A nanobody against alkylmercury lyase, substitution by substitution

We began with a nanobody of 116 residues, modelled against a surface made mostly of loops on alkylmercury lyase from Actinomycetota. Every structure and binding effect here was computed, and none was measured.

The target sequence was: MIEVLYFDGCPSHEVFMPRLRALLDAAGIEDPIHEQAVETDVDAQAHRFLGSPTLRIDGVDVDPTAAHPTDYGLQCRLYPTPDGVRGTPPDEWILAALQRRGAALTAD

The starting nanobody was: QLQLVESGGGLVQAGGSLRLSCTASGSVVFWGWFRQGPGKEREFVAYIFVSGGSTYYADSVKGRFTISRDNAKNTLYLQMNSLKSEDTAVYYCAAVKSYYNLEQVWGKGTRVTVSS

This is the structural model for those sequences.
């Protein structure tokens, strides 16, 4: 399951969605993207929502360190990279998560 | 706008300690430290969210560096212990002003030289 959590009106989410679809298409993945709007701070806590957008592949965040921060809220998600903080995950994290999914295929 | 002023850099012997400071001229929602060593690309060091106070460190500095903040003074700190020659770099403070606009503001940097 490919799931994107966001808050309504997030510019990073709007820019991210076509890029994610293009990445999935290039990887031969036809799965639909399931979008989940996070509307309140209470919902942000319940969803463990670090900010918009959040990408989960089979329930696992594409940021390998996502379990460490607990600063949930209706906010932009901050992705530190060598050249600064970005509002969307780097392609390499997404591709690594997709490859792990493919390499771990089971009879499921 | 938002301006960030770093201080605390200098020359220190290996095994020594330094404390870097970064004072912001306005409100921030997220800030942290990056560094650029000689001939290297800029790399992430540590960050902290203002809300909730969550922290994260690059593996190369875990256990040696501690990020902290003083909201009353609008100041970010980096305590650097057990310094090594590979920690030699210009250290930059960076901050995000708003949860709805991810424009990142950078300080001018403070130079840390660790002599062997």
């Amino acid at each position: 399951m490919i799931e994107v959590l966001y808050f309504d009106g997030c510019p990073s989410h709007e820019v991210f969605m076509p890029r994610l679809r293009a990445l999935l298409d290039a990887a031969g993945i036809e799965d639909p993207i399931h979008e989940q709007a996070v509307e309140t701070d209470v919902d942000a806590q319940a969803h463990r929502f670090l900010g918009s957008p959040t990408l989960r592949i089979d329930g696992v965040d594409v940021d390998p360190t996502a379990a460490h921060p607990t600063d949930y809220g209706l906010q932009c998600r901050l992705y530190p990279t060598p050249d600064g903080v970005r509002g969307t995950p780097p392609d390499e994290w997404i591709l690594a998560a997709l490859q792990r999914r493919g390499a771990a295929l089971t009879a499921d | 706008q938002l301006q960030l002023v770093e201080s605390g850099g200098g020359l220190v012997q290996a095994g020594g300690s330094l404390r870097l400071s970064c004072t912001a001229s306005g409100s921030v929602v997220f800030w942290g430290w990056f560094r650029q060593g000689p001939g290297k690309e800029r790399e992430f060091v540590a960050y902290i969210f203002v809300s909730g106070g969550s922290t994260y460190y690059a593996d190369s500095v875990k256990g040696r560096f501690t990020i902290s903040r003083d909201n009353a003074k609008n100041t970010l700190y980096l305590q650097m212990n057990s310094l090594k020659s590979e920690d030699t770099a210009v250290y930059y403070c960076a901050a995000v002003k708003s949860y709805y606009n991810l424009e990142q503001v950078w300080g001018k940097g403070t130079r840390v030289t660790v002599s062997s």

Residues are numbered sequentially along each chain, without an antibody scheme. At the start, the binder's F30, F49 and L102 gathered around target L78, while its F30, V96 and Q104 met target V85. Binder Y47 rested on target P80, and binder F49, S51 and G52 lay beside the acidic target residue D71. Hydrogen bonds linked binder Y99 to target C76, backbone to backbone, and binder Q104 to the backbone of target V85. Each round was built on the running best and compared with it.

Round one tried Y99E, which ranked worse. The tyrosine had leaned on target Q75 while its backbone paired with target C76. With glutamate, the nanobody could not be placed reliably. Glutamate can make the same backbone bond, so the trouble probably lay in losing the ring or adding a negative charge. We kept the starting design.

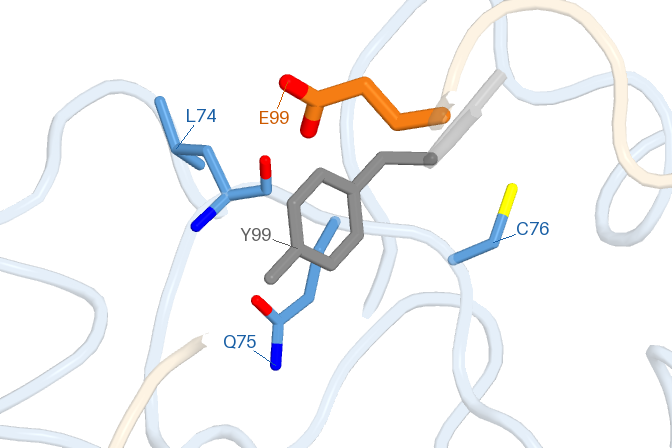
Y99E is overlaid on the earlier pose near target L74, Q75 and C76, with the old side chain gray, the new one orange and target residues blue. The close-ups each come from a single predicted structure, whose polar contacts are dashed; the text counts only contacts that most of the models share.

In round two, F49R came out ahead in the prediction. Phenylalanine had lain against target D71 and L78, whereas arginine formed a salt bridge with D71 and touched target P69. A positive charge plausibly suits that carboxylate better than a neutral ring does. Binder Y47 also gained hydrogen bonds to the backbone of target G84 and V85, although binder S54 left target P69. F49R was carried forward.

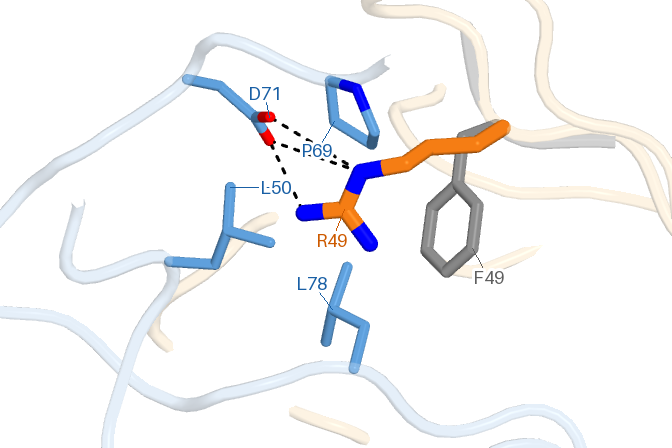
F49R is shown in the new pose with target L50, P69, D71 and L78.

Y100H, in round three, was predicted to be harmless but brought no gain. In the running best, the tyrosine now sat against target Q75, and histidine did the same. Either ring seemed adequate for that contact, and Y100 stayed.

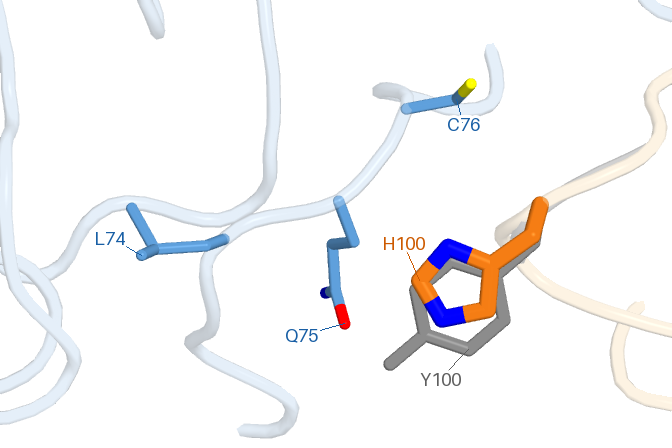
Y100H appears beside target L74, Q75 and C76.

Round four made Y47N, and the design was far less likely to bind, by the model. Tyrosine had covered target P80, G84 and V85 and hydrogen-bonded to the backbone of target T81, G84 and V85. The variant had no dependable placement. Asparagine can form hydrogen bonds too, but it probably lacks the reach and surface to span this loop. Y47 was retained.

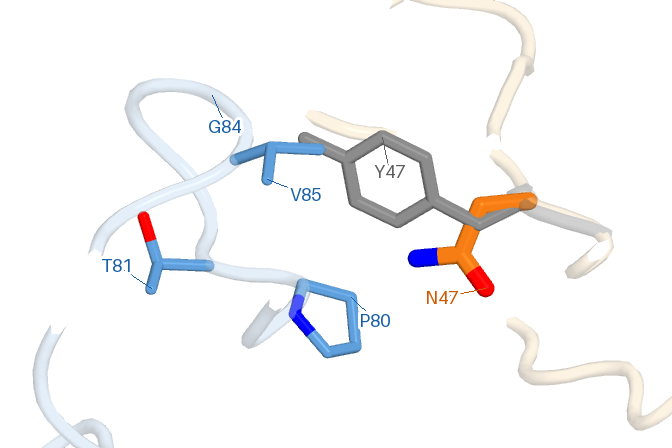
Y47N is overlaid on the earlier pose with target P80, T81, G84 and V85.

Round five combined V29T + Y99N + L102F and ranked far worse. All three original residues had touched target L78. Binder Y99 had also hydrogen-bonded to target D71 and C76, and binder L102 had rested on that cysteine. The new complex was too uncertain to read, so we could not divide the blame. The combination was dropped.

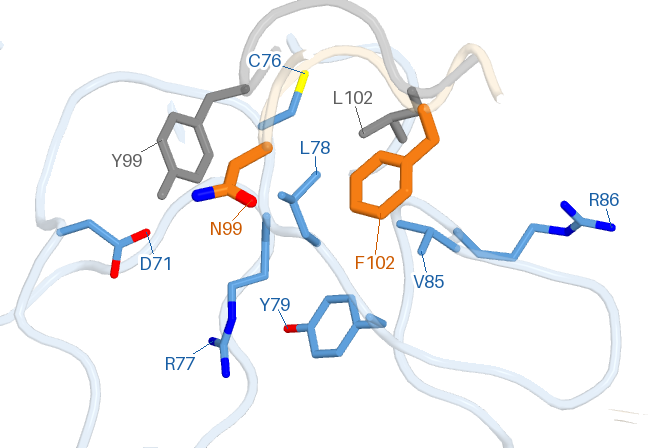
L102F and Y99N are overlaid on the earlier pose near target D71, C76, L78 and V85.

Round six took L102F alone, and it was predicted to be helpful. Leucine had contacted target C76 and L78; phenylalanine kept L78 and reached target V85, R86 and G87. The nanobody shifted, bringing its F34 and F44 onto target V85. Binder F44 also traded target P82 for P80, which binder F30 and Y47 left. The broader ring may fill this surface more completely. L102F joined the running best, showing that a useful substitution can be hidden in a losing combination.

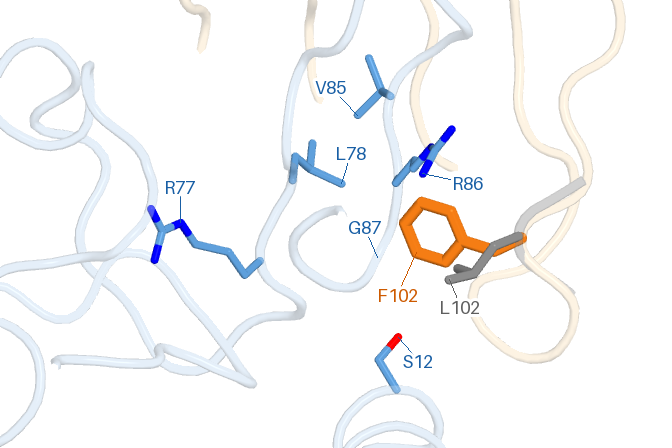
L102F is shown in the new pose with target L78, V85, R86 and G87.

With Y56N in round seven, the ranking was about the same. Tyrosine had lain across target H68, P69 and P80, while asparagine only grazed P80, and binder F44 lost target V85. Those ring contacts apparently added little overall. The running best did not change.

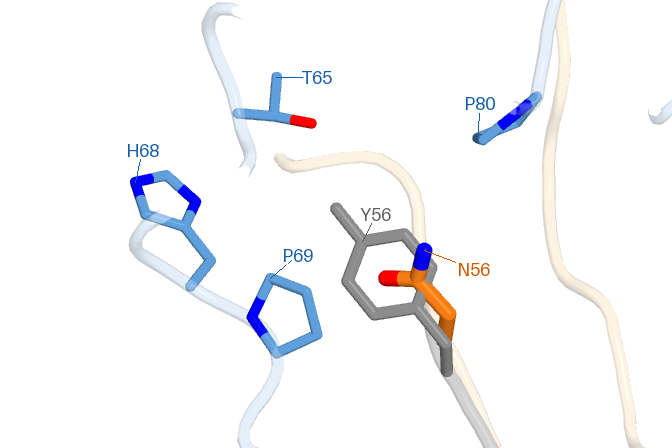
Y56N appears with target T65, H68, P69 and P80.

Round eight, F30Y + R49N + Y100S, came out far behind in the prediction. By now binder R49 had several roles: a salt bridge to target D71, a hydrogen bond to the backbone of target C76, and contact with target Q75 and L78. Binder F30 had met target L78 and V85, and binder Y100 had met target P11. No trustworthy arrangement emerged for the variant, and it was set aside. Losing arginine was a plausible cause, though this round did not isolate it.

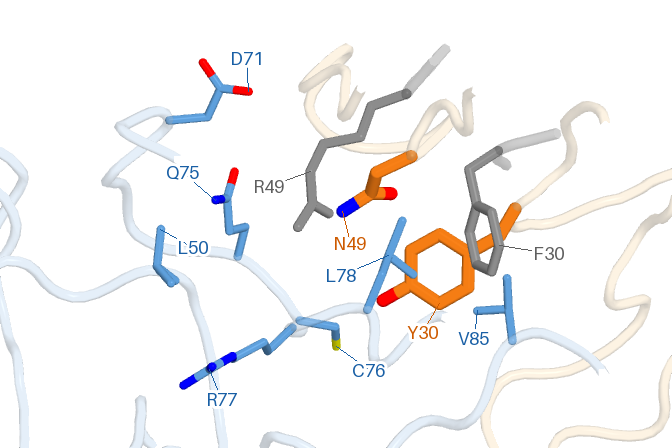
R49N and F30Y are drawn with target D71, Q75, C76, L78 and V85.

In round nine, R49Y + V50L + F102L ranked far worse. It removed both the charge facing target D71 and the ring spanning target L78 and V85 through G87, while binder V50 had made no consistent contact. The model could not settle on a binding position, perhaps because two earlier gains were removed together. None of these substitutions was kept.

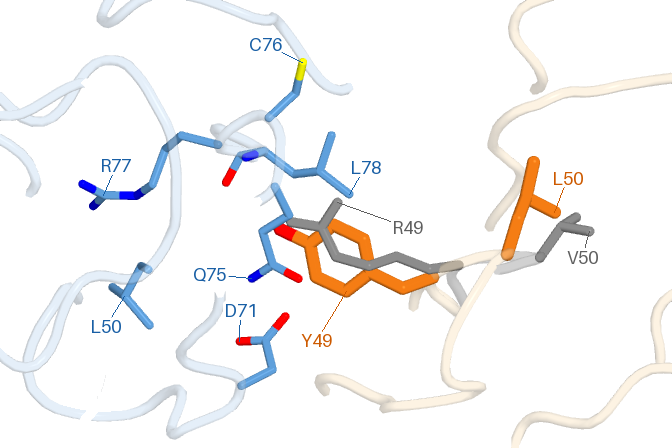
R49Y and V50L are overlaid on the earlier pose near target D71, Q75, C76 and L78.

Round ten brought Y47W + R49F + Y99F, which was expected to hurt badly. Binder Y47 and R49 had both made polar bonds to target D71 and touched target L78, and binder Y99 had rested on target C76. The variant's placement was unreliable. Three aromatic side chains apparently could not replace that particular mix of shape and polar groups, and the running best stood.

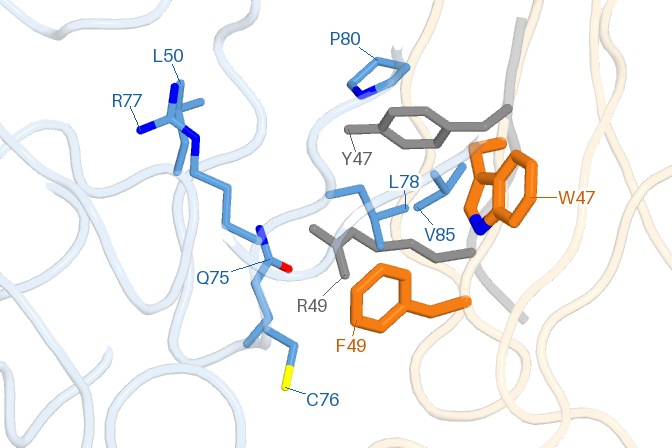
R49F and Y47W appear with target Q75, C76, L78, P80 and V85.

V29I, in round eleven, made the design less likely to bind, by the model. Neither valine nor isoleucine held a steady contact with the target. Binder F44 lost target V85, but that had also happened harmlessly in round seven, so the contacts did not explain this result. V29 stayed.

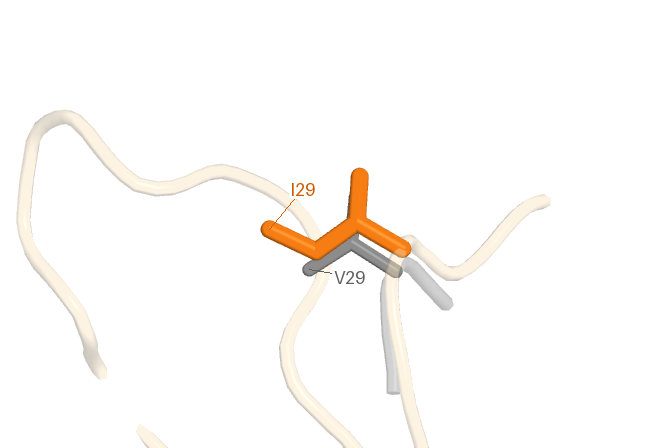
V29I is shown with no target residue close enough to draw.

Round twelve tried R49N + S54G + Y99S, and the set was predicted to be very harmful. Binder R49 had paired with target D71, binder S54 had only brushed it, and binder Y99 had lain on target C76. With all three side chains cut back, no convincing complex formed in the model. Lost charge and lost surface may both have mattered, and the set was discarded.

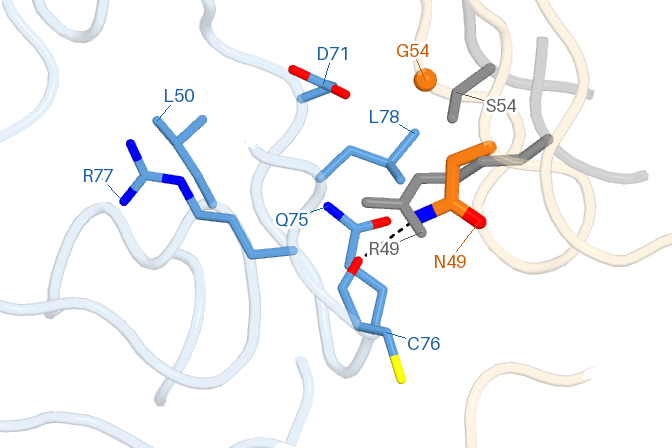
R49N and S54G are drawn near target D71, Q75, C76 and L78.

In round thirteen, Y47I + Y56F + Q104S came out behind in the prediction. At binder position 47, isoleucine touched target V85, giving up tyrosine's hydrogen bond to target D71 and its contact with L78. Binder F56 kept target P69 and P80 but not H68. Binder Q104 had bonded to the backbone of target V85, whereas the shorter serine merely skimmed target D83 through V85. The missing hydrogen bonds offered a reasonable but unproven explanation. We left the running best alone.

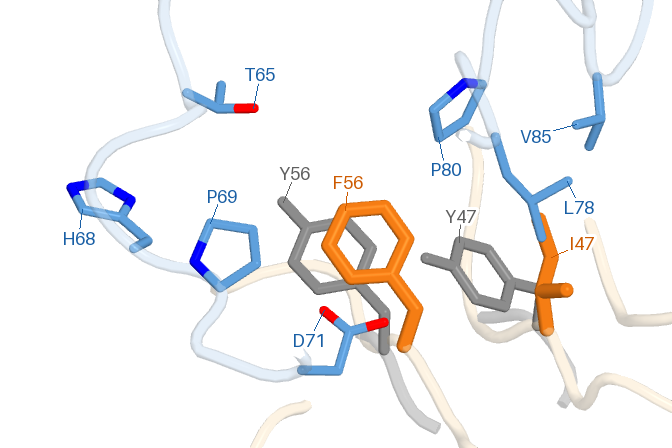
Y56F and Y47I appear with target H68, P69, D71, L78, P80 and V85.

For round fourteen, F30Y + S54T + Y99F ranked far worse. Previously, binder F30 had met target L78 and V85, binder S54 had grazed target D71, and binder Y99 had touched target C76. These conservative-looking changes left the docking uncertain and were not kept. A new hydroxyl at position 30 might sit poorly against nonpolar neighbours, but the hydroxyl removed at 99 or the methyl added at 54 could also have been responsible.

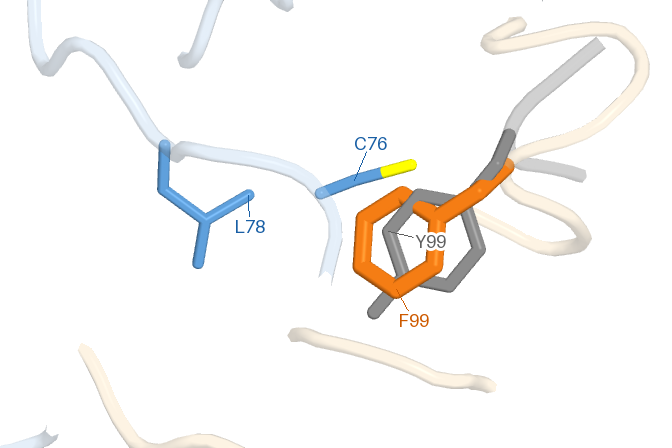
Y99F is shown beside target C76 and L78.

Round fifteen combined F30V + G52S + Y56N, and the design was more likely to bind, by the model. Valine preserved phenylalanine's contacts with target L78 and V85. Binder position 52 had no steady contact before or after, and binder N56 only brushed target P69 and P80, leaving H68. Meanwhile, binder Y47 gained target P80 and V85, binder Q104 moved from target G84 to R86, and binder F44 lost target V85. Because Y56N alone had been neutral, the gain probably involved the other substitutions or the combination. All three were carried forward.

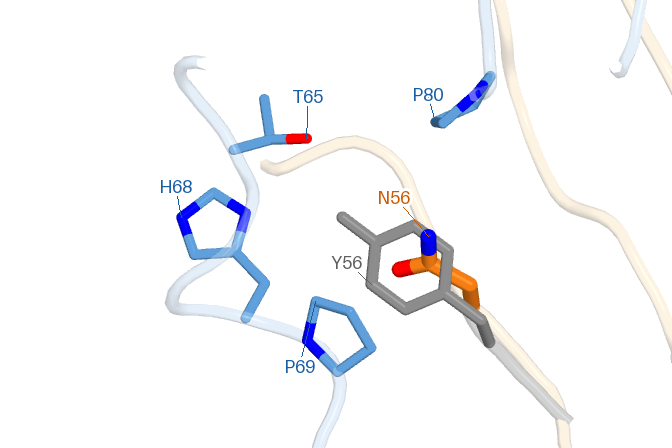
Y56N is drawn among target T65, H68, P69 and P80.

Round sixteen made R49Q, which was predicted to be strongly harmful. Glutamine still touched target L78, but lost arginine's salt bridge to target D71, its backbone hydrogen bond to C76 and its contact with Q75. Binder S54 also left target D71, and binder D59 lost a hydrogen bond to target H68. This single substitution suggested that polarity alone was insufficient, and that arginine's charge and reach mattered. R49 stayed.

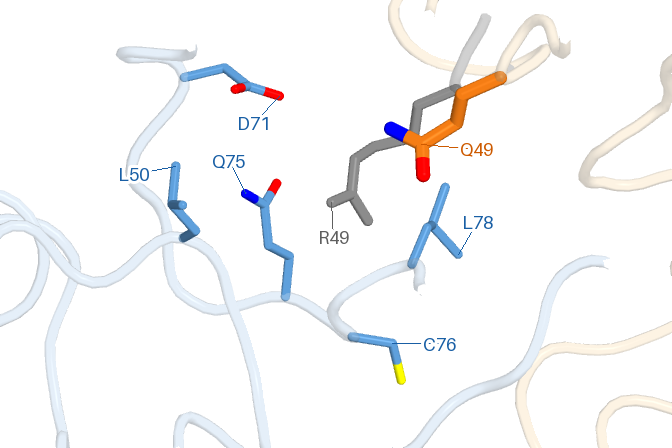
R49Q appears with target L50, D71, Q75, C76 and L78.

The overall best was therefore the design from round fifteen, carrying F30V + F49R + G52S + Y56N + L102F. It ranked far better than the start, and its interface was predicted with confidence.

Its sequence was: QLQLVESGGGLVQAGGSLRLSCTASGSVVVWGWFRQGPGKEREFVAYIRVSSGSTNYADSVKGRFTISRDNAKNTLYLQMNSLKSEDTAVYYCAAVKSYYNFEQVWGKGTRVTVSS

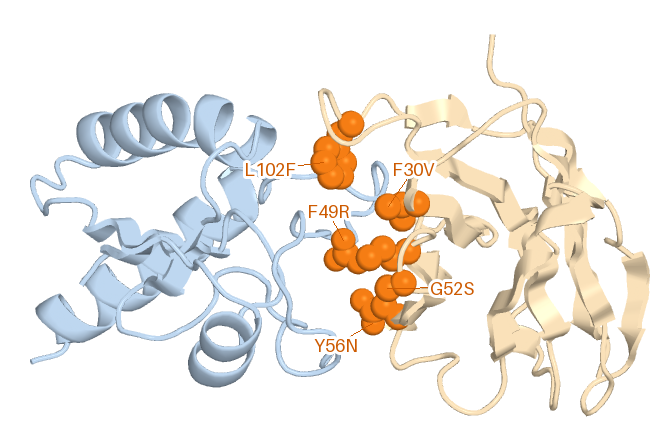
The whole final complex is shown with the target pale blue, the binder pale orange and the side chains that differ from the start as orange spheres.

So what does this target want from a binder? The predictions favored, first, a long, positively charged side chain facing target D71. Arginine at binder position 49 supplied that while also reaching the backbone of target C76, and it outranked both phenylalanine and glutamine in direct comparisons. Second, they favored nonpolar cover over target L78 and V85. Phenylalanine did better than leucine at binder position 102, with binder V30, F34 and V96 completing the patch.

Around that core, the predictions favored keeping tyrosine at binder positions 47 and 99. Binder Q104 held a hydrogen bond to the backbone of target V85, although its contribution was never tested alone. There was more freedom at binder position 56, which accepted asparagine, and at 100, which accepted histidine.

The changes to avoid, by these predictions, were removing the arginine at binder position 49, putting a short polar residue at 47 or an acidic one at 99, and enlarging V29 to isoleucine. Substitutions seen only in losing combinations, such as F30Y and Y99F, deserve caution, but their individual effects remained unknown.